# Side-chain replacements in a minibinder for SpsD

The target is the N-acetyltransferase domain of spore coat polysaccharide biosynthesis protein SpsD from Bacillus subtilis.

Target sequence: FELGPPEPGDTEAICELARDSFTKSRYFQDPHLSRDAANEIFQEWTRNNLNGRAAVNIVAKHNGEVIGYLQGLSRDDECILDLMAVKPGFEGKRIAFHLLANLIEQPETQKHRTVTAGTQLHNVRAIRLYERMGFTAEQSYYYYHIWPGKEAK

Starting binder sequence: MSDKKKRTMNFIVYASIDASDVSGPPVELSPDDEYSLDIDRENNTLTITLPSGEEVIVTGDNLSDLMDLIEENSDVTSGYELPDADDN

Structure prediction before any mutation:
């Protein structure tokens, strides 16, 4: 496989990959959210990153097909791994490792003292990857989903 | 002897709260949002003050566990939405 920046024709393939790539996330796991809502959240999140929100976009391709991507944000003195996904069926090729290694070496990333990744606590595979690449645990972040009643006033 | 770049990982935890006595759209509170949490264990209530100033009063079966989690992590400051890094 090959790594490189996104090409103009890659957008829809990347967004399509995003739709079902984050099933361990809180948006897929919260039973109040439909599968379709979760799909749209990550599709639009990925598209917004491609449209200028992310400072770094990396695409993995095999024979011209998008098989993975990574998006990094630039905030103050840190580069943040925002989204990373690998297409089902491409396990065992270390695509996530190579995407993250490429992010770390990017000139844009090298402007910052810190590279930060986050993951949900149950995502043991991501935790192991980050540990292998020299990431150390720092803190926990808490998100609250508030679901009001639909009572008429 | 260049400075070693720092690489950190942060953990994301979430709670899903039914607030059936409040009307409005669903709300996500992230570490970057301005809100406050007030724990009242004697009345088994959690009061959430939203960025709008509106209060959400929550009661429920799992509230004690949520209150414990909040108190253990009350100094958590900011977070990122980070999806799965690997889906193989």
């Amino acid at each position: 496989f090959e790594l490189g920046p996104p090409e103009p024709g890659d957008t829809e393939a990347i967004c399509e990959l995003a739709r079902d790539s984050f099933t361990k996330s809180r948006y897929f796991q919260d039973p109040h959210l439909s599968r379709d809502a979760a799909n749209e959240i990550f599709q639009e999140w990925t598209r917004n990153n491609l449209n200028g929100r992310a400072a770094v976009n990396i695409v993995a391709k095999h024979n011209g097909e998008v098989i993975g991507y990574l998006q990094g944000l630039s905030r103050d003195d840190e580069c943040i791994l925002d989204l990373m996904a690998v297409k089902p069926g491409f396990e065992g090729k270390r695509i996530a490792f190579h995407l993250l290694a490429n992010l770390i070496e990017q000139p844009e990333t090298q402007k910052h003292r810190t590279v930060t990744a986050g993951t949900q606590l149950h995502n043991v595979r991501a935790i192991r990857l980050y540990e292998r690449m020299g990431f150390t645990a720092e803190q926990s972040y808490y998100y609250y989903h508030i679901w009001p009643g639909k009572e008429a006033k | 002897m260049s400075d070693k770049k720092k690489r950190t990982m942060n953990f994301i935890v979430y709670a899903s709260i039914d607030a059936s006595d409040v009307s409005g759209p669903p709300v996500e509170l992230s570490p970057d949002d301005e809100y406050s949490l007030d724990i009242d264990r004697e009345n088994n209530t959690l009061t959430i003050t939203l960025p709008s100033g509106e209060e959400v009063i929550v009661t429920g079966d799992n509230l004690s566990d949520l209150m414990d989690l909040i108190e253990e992590n009350s100094d958590v400051t900011s977070g990122y939405e980070l999806p799965d890094a690997d889906d193989n």

Every structure and outcome here is a computed prediction, and no binding has been measured.

## Valine 13 to serine

The binder's Val13, in its first strand, pairs through its backbone with target Tyr141 and Tyr143 and rests against Tyr142. What would you expect from serine?

A predicted improvement, and this variant becomes the incumbent, the design to beat. Ser13 keeps the same contacts, so they do not explain the gain. Nearby, binder Tyr14 adds a hydrogen bond to the backbone of target Gln29.

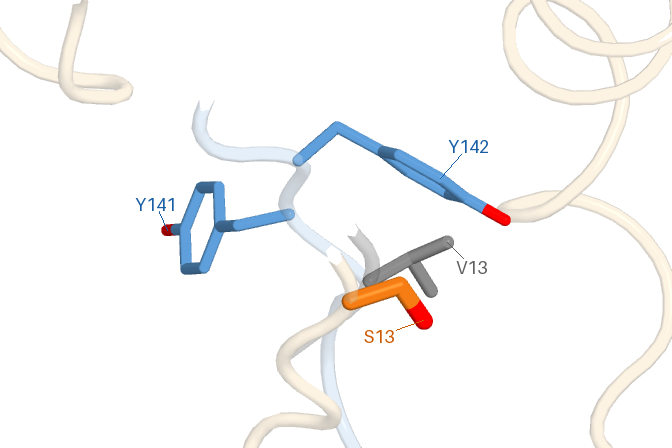
Valine 13 to serine beside target Tyr141 and Tyr142, with the old side chain gray, the new one orange and target residues blue. Each close-up shows one of several predicted models, with close polar atoms joined by dashes; the text follows the consensus of the predictions, so the two can differ.

## Serine 13 to valine, glutamate 28 to isoleucine, leucine 69 to glutamate

Binder Ser13 and helix residue Leu69 both touch target Tyr142. Glu28, in the binder's second strand, forms a salt bridge with target Arg26 and hydrogen bonds with Tyr27 and His145. Would skipping these three replacements mean missing a better binder?

No, predicted binding is about the same, and the incumbent stays. Val13 keeps serine's contacts, Ile28 lies against target Tyr27 and His145 without the polar bonds, and Glu69 only grazes Tyr142. Their individual effects could be small or could cancel.

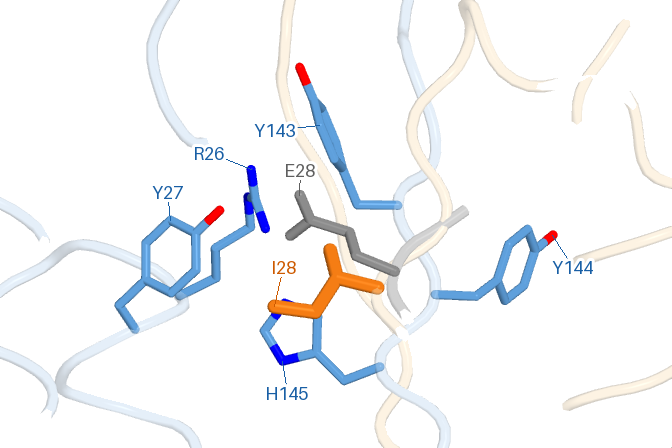
Glutamate 28 to isoleucine, with target Arg26, Tyr27 and His145.

## Glycine 24 to alanine

Gly24, in a binder loop, just brushes target Pro148. How does alanine compare with the incumbent?

It is predicted to do far worse and is set aside. No reliable bound arrangement emerges. The loop may need a backbone shape that glycine adopts more easily.

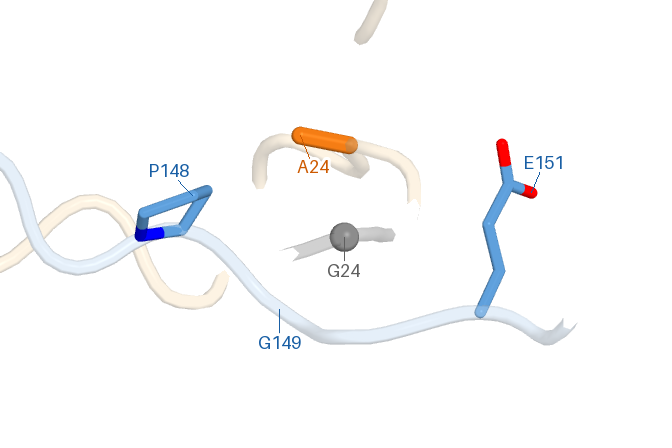
Glycine 24 to alanine, near target Pro148, Gly149 and Glu151.

## Glutamate 28 to phenylalanine

Binder Glu28 still has its polar bonds to target Arg26, Tyr27 and His145. Does phenylalanine reduce binding?

No, predicted binding holds, and the incumbent is unchanged. The binder shifts, and the ring settles against target Tyr27, Leu33, His145 and Trp147. Packing on this largely aromatic patch plausibly makes up for the lost bonds.

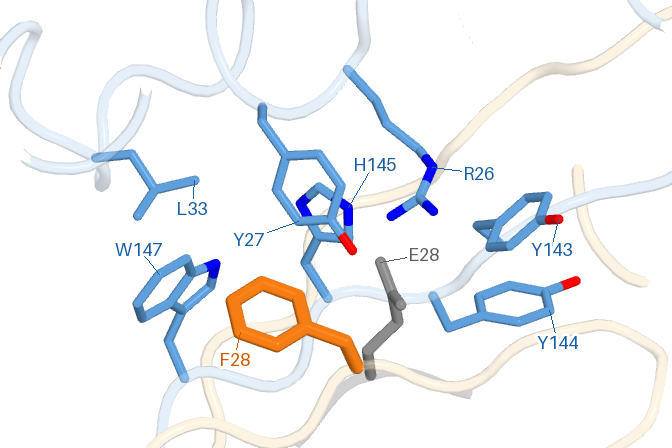
Glutamate 28 to phenylalanine, among target Arg26, Tyr27, Leu33, His145 and Trp147.

## Alanine 15 to leucine, serine 16 to aspartate, proline 26 to alanine

In the binder's first strand, Ala15 touches target Tyr144, and Ser16 hydrogen-bonds to target Asp30, His32 and Trp147. Pro26, in a binder loop, leans on that tryptophan. How do the three replacements change binding?

They erode predicted binding severely and are not kept. The binder cannot be placed with confidence. Aspartate may repel target Asp30, or leucine may crowd the paired strands, but this step isolates no cause.

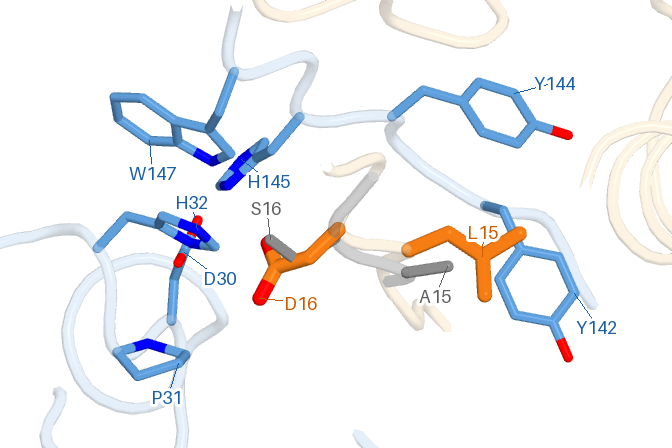
Serine 16 to aspartate and alanine 15 to leucine, with target Asp30, His32, Tyr144 and Trp147.

## Valine 27 to asparagine

Val27, in the binder's second strand, pairs backbone to backbone with target Ile146. What would you anticipate from asparagine?

A steep predicted decline, so valine stays. The complex becomes too uncertain to read contacts from. Valine favors strand geometry more than asparagine does, which may matter for this pairing.

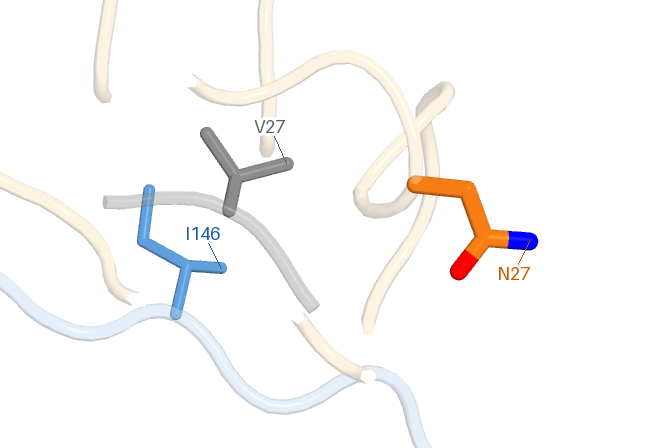
Valine 27 to asparagine, laid onto the earlier design's pose beside target Ile146.

## Leucine 50 to alanine

Leu50, in the binder's fourth strand, has only marginal contact with target Ile146. Would leaving out the alanine variant cost you a better binder?

No, predicted binding falls sharply, and leucine remains. The variant has no dependable placement on the target. Since Leu50 hardly reaches the interface, it more likely supports the binder's own fold, where alanine could leave a cavity.

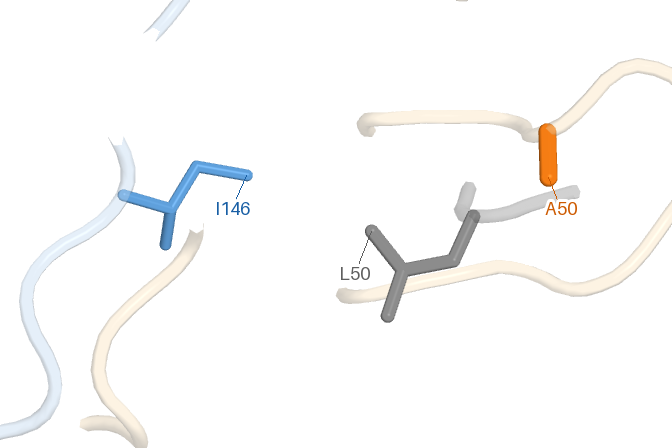
Leucine 50 to alanine, laid onto the earlier design's pose near target Ile146.

## Asparagine 10 to serine

Asn10, in the binder's first strand, pairs with target Ala117 and Thr119, and its side chain hydrogen-bonds to the backbone of Gln139. How does serine measure up against the incumbent?

It is predicted to underperform and is dropped. Ser10 keeps the pairing and still touches target Gln139 and Tyr141, but the side-chain bond disappears, probably because serine is too short to reach.

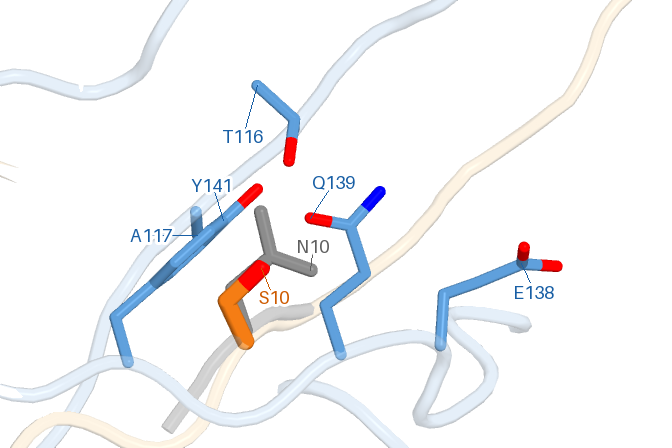
Asparagine 10 to serine, with target Ala117, Gln139 and Tyr141.

## Proline 83 to phenylalanine

In the incumbent, Pro83 sits in a loop near the binder's end with no consistent target contact. Does phenylalanine reduce binding?

No, it increases predicted binding and gives a new incumbent. The binder repositions, and Phe83 meets target Tyr27, Leu33, His145 and Trp147 while its backbone pairs with Ile146. Binder Phe28 reaches this same patch in an earlier step; position 83 may profit more because proline has no steady contacts to give up.

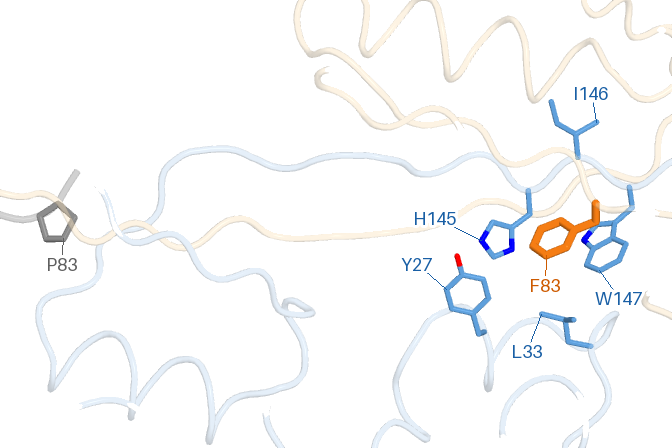
Proline 83 to phenylalanine, with the old binder laid onto the new pose beside target Tyr27, Leu33, His145 and Trp147.

## Leucine 66 to glutamine

Leu66, in the binder's helix, lies against target Tyr144. What does glutamine do to binding?

It weakens predicted binding, so leucine is retained. Gln66 finds no lasting contact, the binder shifts, and its Val58 leaves target Ile146. A polar amide seems a poor match for this hydrophobic surface.

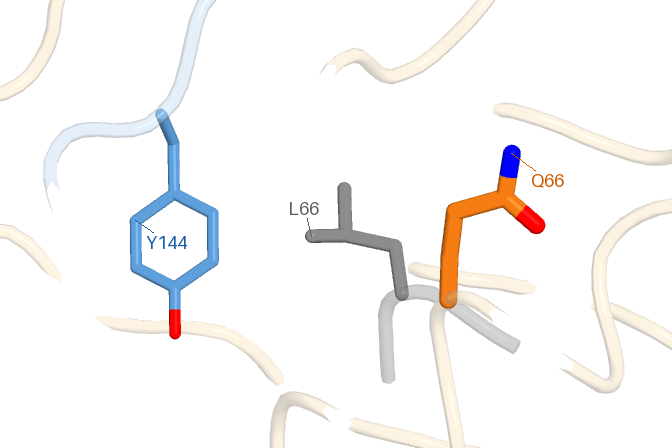
Leucine 66 to glutamine, beside target Tyr144.

## Threonine 77 to tryptophan

Thr77, in the loop before the binder's sixth strand, scarcely reaches target Tyr141. What outcome would you expect from tryptophan?

A large predicted decline, and the incumbent stands. Trp77 makes no stable target contact, the binder moves, and its Tyr14 loses target His145. The bulky ring probably cannot fit without disturbing its neighbors.

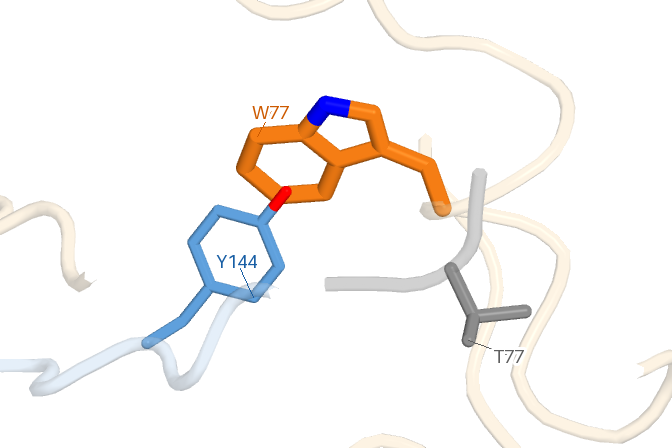
Threonine 77 to tryptophan, with the old binder laid onto the new pose near target Tyr144.

## Arginine 7 to tyrosine

Arg7, in the binder's first strand, touches target Ile104, Gly134 and Phe135 and hydrogen-bonds to the backbones of Met133 and Thr136. Would passing over tyrosine mean missing a better binder?

No, it is predicted to bind about as well, and arginine stays. Tyr7 loses the bond to target Met133 but keeps the Thr136 pairing and lies against Ile104, Val115 and Phe135. Either long side chain apparently covers this nonpolar patch adequately.

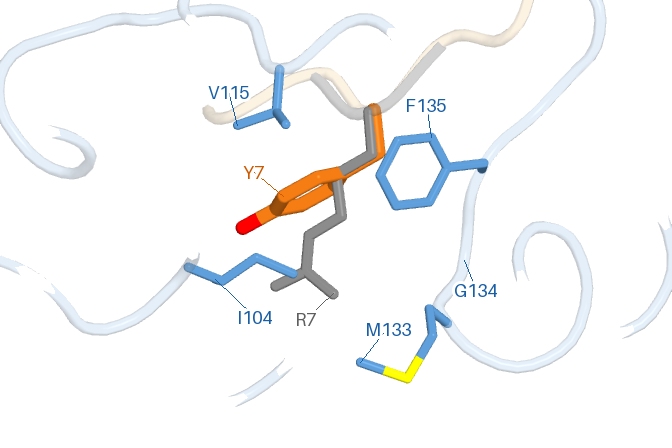
Arginine 7 to tyrosine, with target Ile104, Val115, Met133 and Phe135.

## Phenylalanine 83 to valine

The binder's loop residue Phe83 covers target Tyr27, Leu33, His145 and Trp147. How does valine compare?

It falls far short in the prediction and is discarded. No trustworthy complex results. Hydrophobic character alone appears insufficient, as valine lacks the ring's reach and flat face.

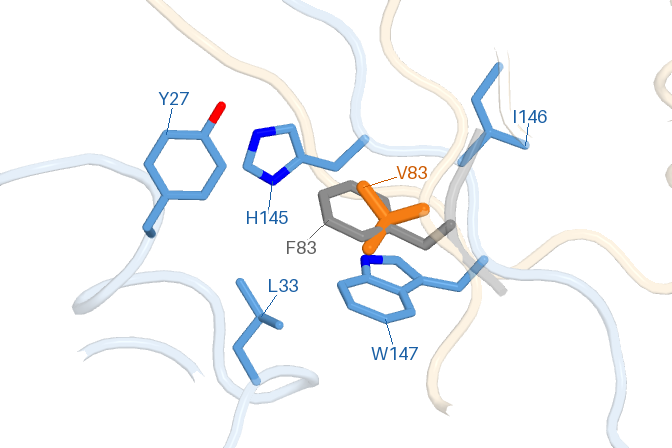
Phenylalanine 83 to valine, with target Tyr27, Leu33, His145 and Trp147.

## Threonine 77 to proline

The binder's loop residue Thr77 still only skims target Tyr141. Does proline reduce binding?

No, predicted binding rises greatly, and this variant becomes the incumbent. Pro77 nestles against target Gln139 and Tyr141 and forms a backbone hydrogen bond with Tyr142, while binder Val76 gains contact with target Ser140 and Tyr141. Proline's compact ring may hold the loop in a shape suited to pairing, which tryptophan's bulk would not do.

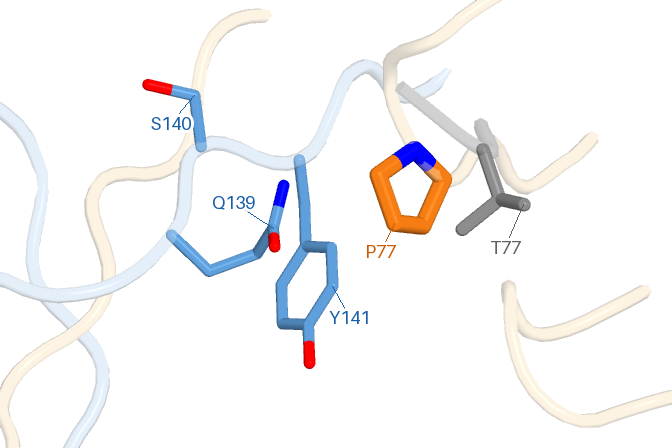
Threonine 77 to proline, beside target Gln139, Ser140 and Tyr141.

## Asparagine 10 to aspartate, alanine 19 to leucine, aspartate 87 to arginine

In the binder's first strand, Asn10 bonds to the backbone of target Gln139, and Ala19 pairs with target Trp147 and Gly149. Asp87, in the binder's tail, has no regular target partner. How does this set change binding?

It erodes predicted binding heavily and is not adopted. Asp10 loses the Gln139 bond, Leu19 adds contact with target Ile146, and Arg87 remains unengaged. Aspartate cannot donate a hydrogen bond as the amide does, which echoes the loss with serine, though the other replacements may share the blame.

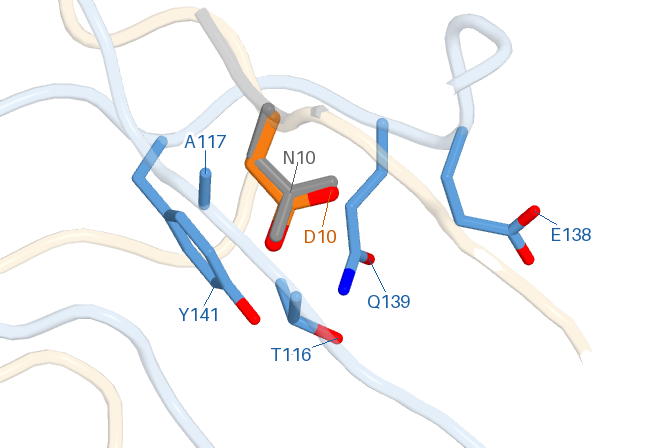
Asparagine 10 to aspartate, with target Glu138, Gln139 and Tyr141.

## Proline 31 to leucine

Pro31, in a binder loop, rests on target Tyr141 and Tyr143. What would you anticipate from leucine?

A major predicted decline, so proline stays. Leu31 touches the same tyrosines, leaving the drop unexplained by its own contacts. Elsewhere, binder Leu69 loses target Tyr142, and proline's rigidity may help hold such contacts in place.

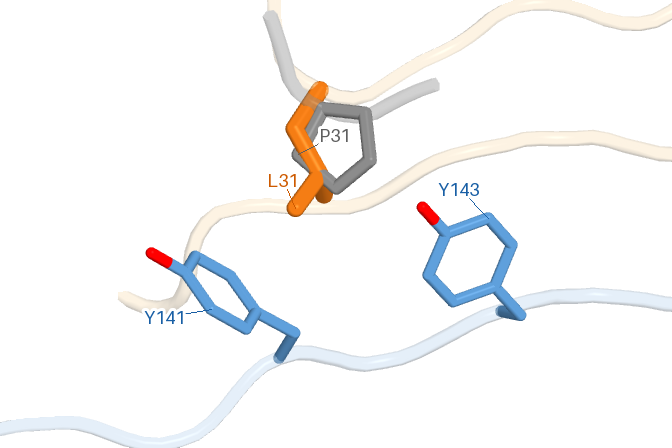
Proline 31 to leucine, against target Tyr141 and Tyr143.

## Isoleucine 12 to aspartate, tyrosine 80 to leucine, leucine 82 to isoleucine

Ile12, in the binder's first strand, pairs with target Thr119 and touches Gly118, Gln120 and Tyr143. In its sixth strand, Tyr80 touches target Tyr144 and Ile146, and Leu82 touches the latter. Would omitting these replacements mean missing a better binder?

Yes, the variant is predicted to bind better and becomes the incumbent. Asp12 retains only target Thr119 and Tyr143, while Leu80 and Ile82 keep their predecessors' partners. Binder Ala15 and Leu66 gain contact with target Tyr142 and Ile146, respectively. A subtly better fit is plausible, but no single replacement can be credited.

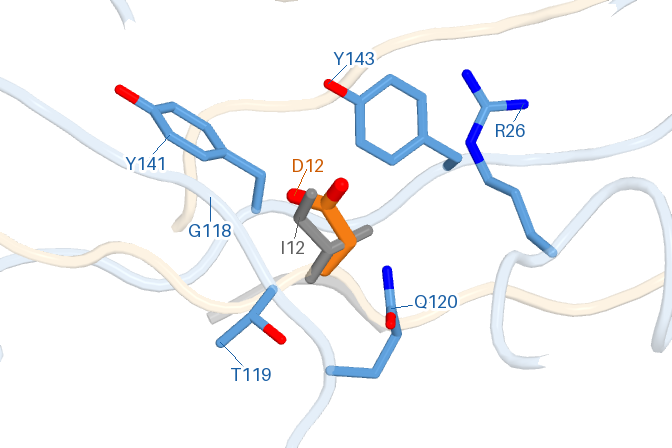
Isoleucine 12 to aspartate, with target Arg26, Thr119, Gln120 and Tyr143.

## Phenylalanine 83 to aspartate

From its loop, binder Phe83 contacts target Tyr27, Leu33, His145 and Trp147 and pairs with Ile146. How does aspartate fare against the incumbent?

It is predicted to fare far worse, and phenylalanine stays. Asp83 holds none of these contacts, and the binder shifts, its Leu66 leaving target Tyr144. A short, charged side chain presumably prefers water to this patch.

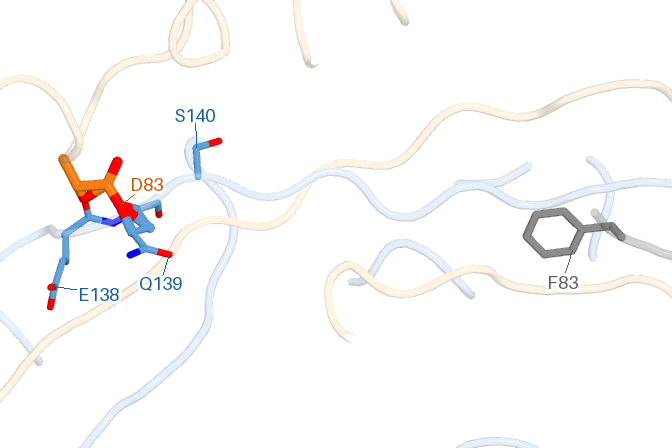
Phenylalanine 83 to aspartate, with the old binder laid onto the new pose and target Glu138, Gln139 and Ser140 drawn.

## The resulting design

The best design of the series carries valine 13 to serine, proline 83 to phenylalanine, threonine 77 to proline, isoleucine 12 to aspartate, tyrosine 80 to leucine and leucine 82 to isoleucine. It is predicted to bind far better than the start, with a confidently modelled interface.

Final binder sequence: MSDKKKRTMNFDSYASIDASDVSGPPVELSPDDEYSLDIDRENNTLTITLPSGEEVIVTGDNLSDLMDLIEENSDVPSGLEIFDADDN

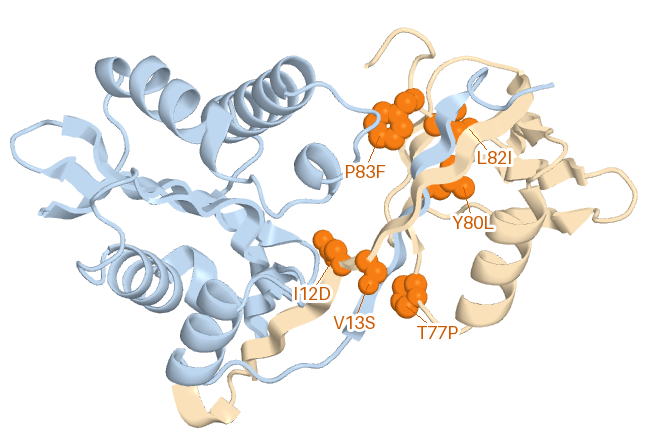
The whole final complex, with the target pale blue, the binder pale orange and side chains that differ from the start as orange spheres.

## What this target wants from a binder

The predictions favor a binder that joins the target's sheet. Binder residues 6 to 19 form a long strand, pairing with target Arg113 to Thr119 on one side and Thr136 to Lys150 on the other. Binder residues 77 to 83 add backbone bonds along target Tyr142 to Ile146.

On that framework, they favor an aromatic ring at binder position 83 for target Tyr27, Leu33, His145 and Trp147, proline at 77 beside target Tyr141, asparagine at 10 to reach the backbone of target Gln139, and hydrophobic leucine at 66 against target Tyr144. Serine is preferred to valine at 13 when compared alone, while binder Asp12, Leu80 and Ile82 are supported only as a group. Position 7 tolerates tyrosine, and 28 tolerates phenylalanine, at least before Phe83 is present.

The predictions argue against small or charged residues at 83, great bulk at 77 and a polar residue at 66. They also favor keeping binder Gly24, Val27, Pro31 and Leu50, which probably help maintain the shape that the binder presents to the target.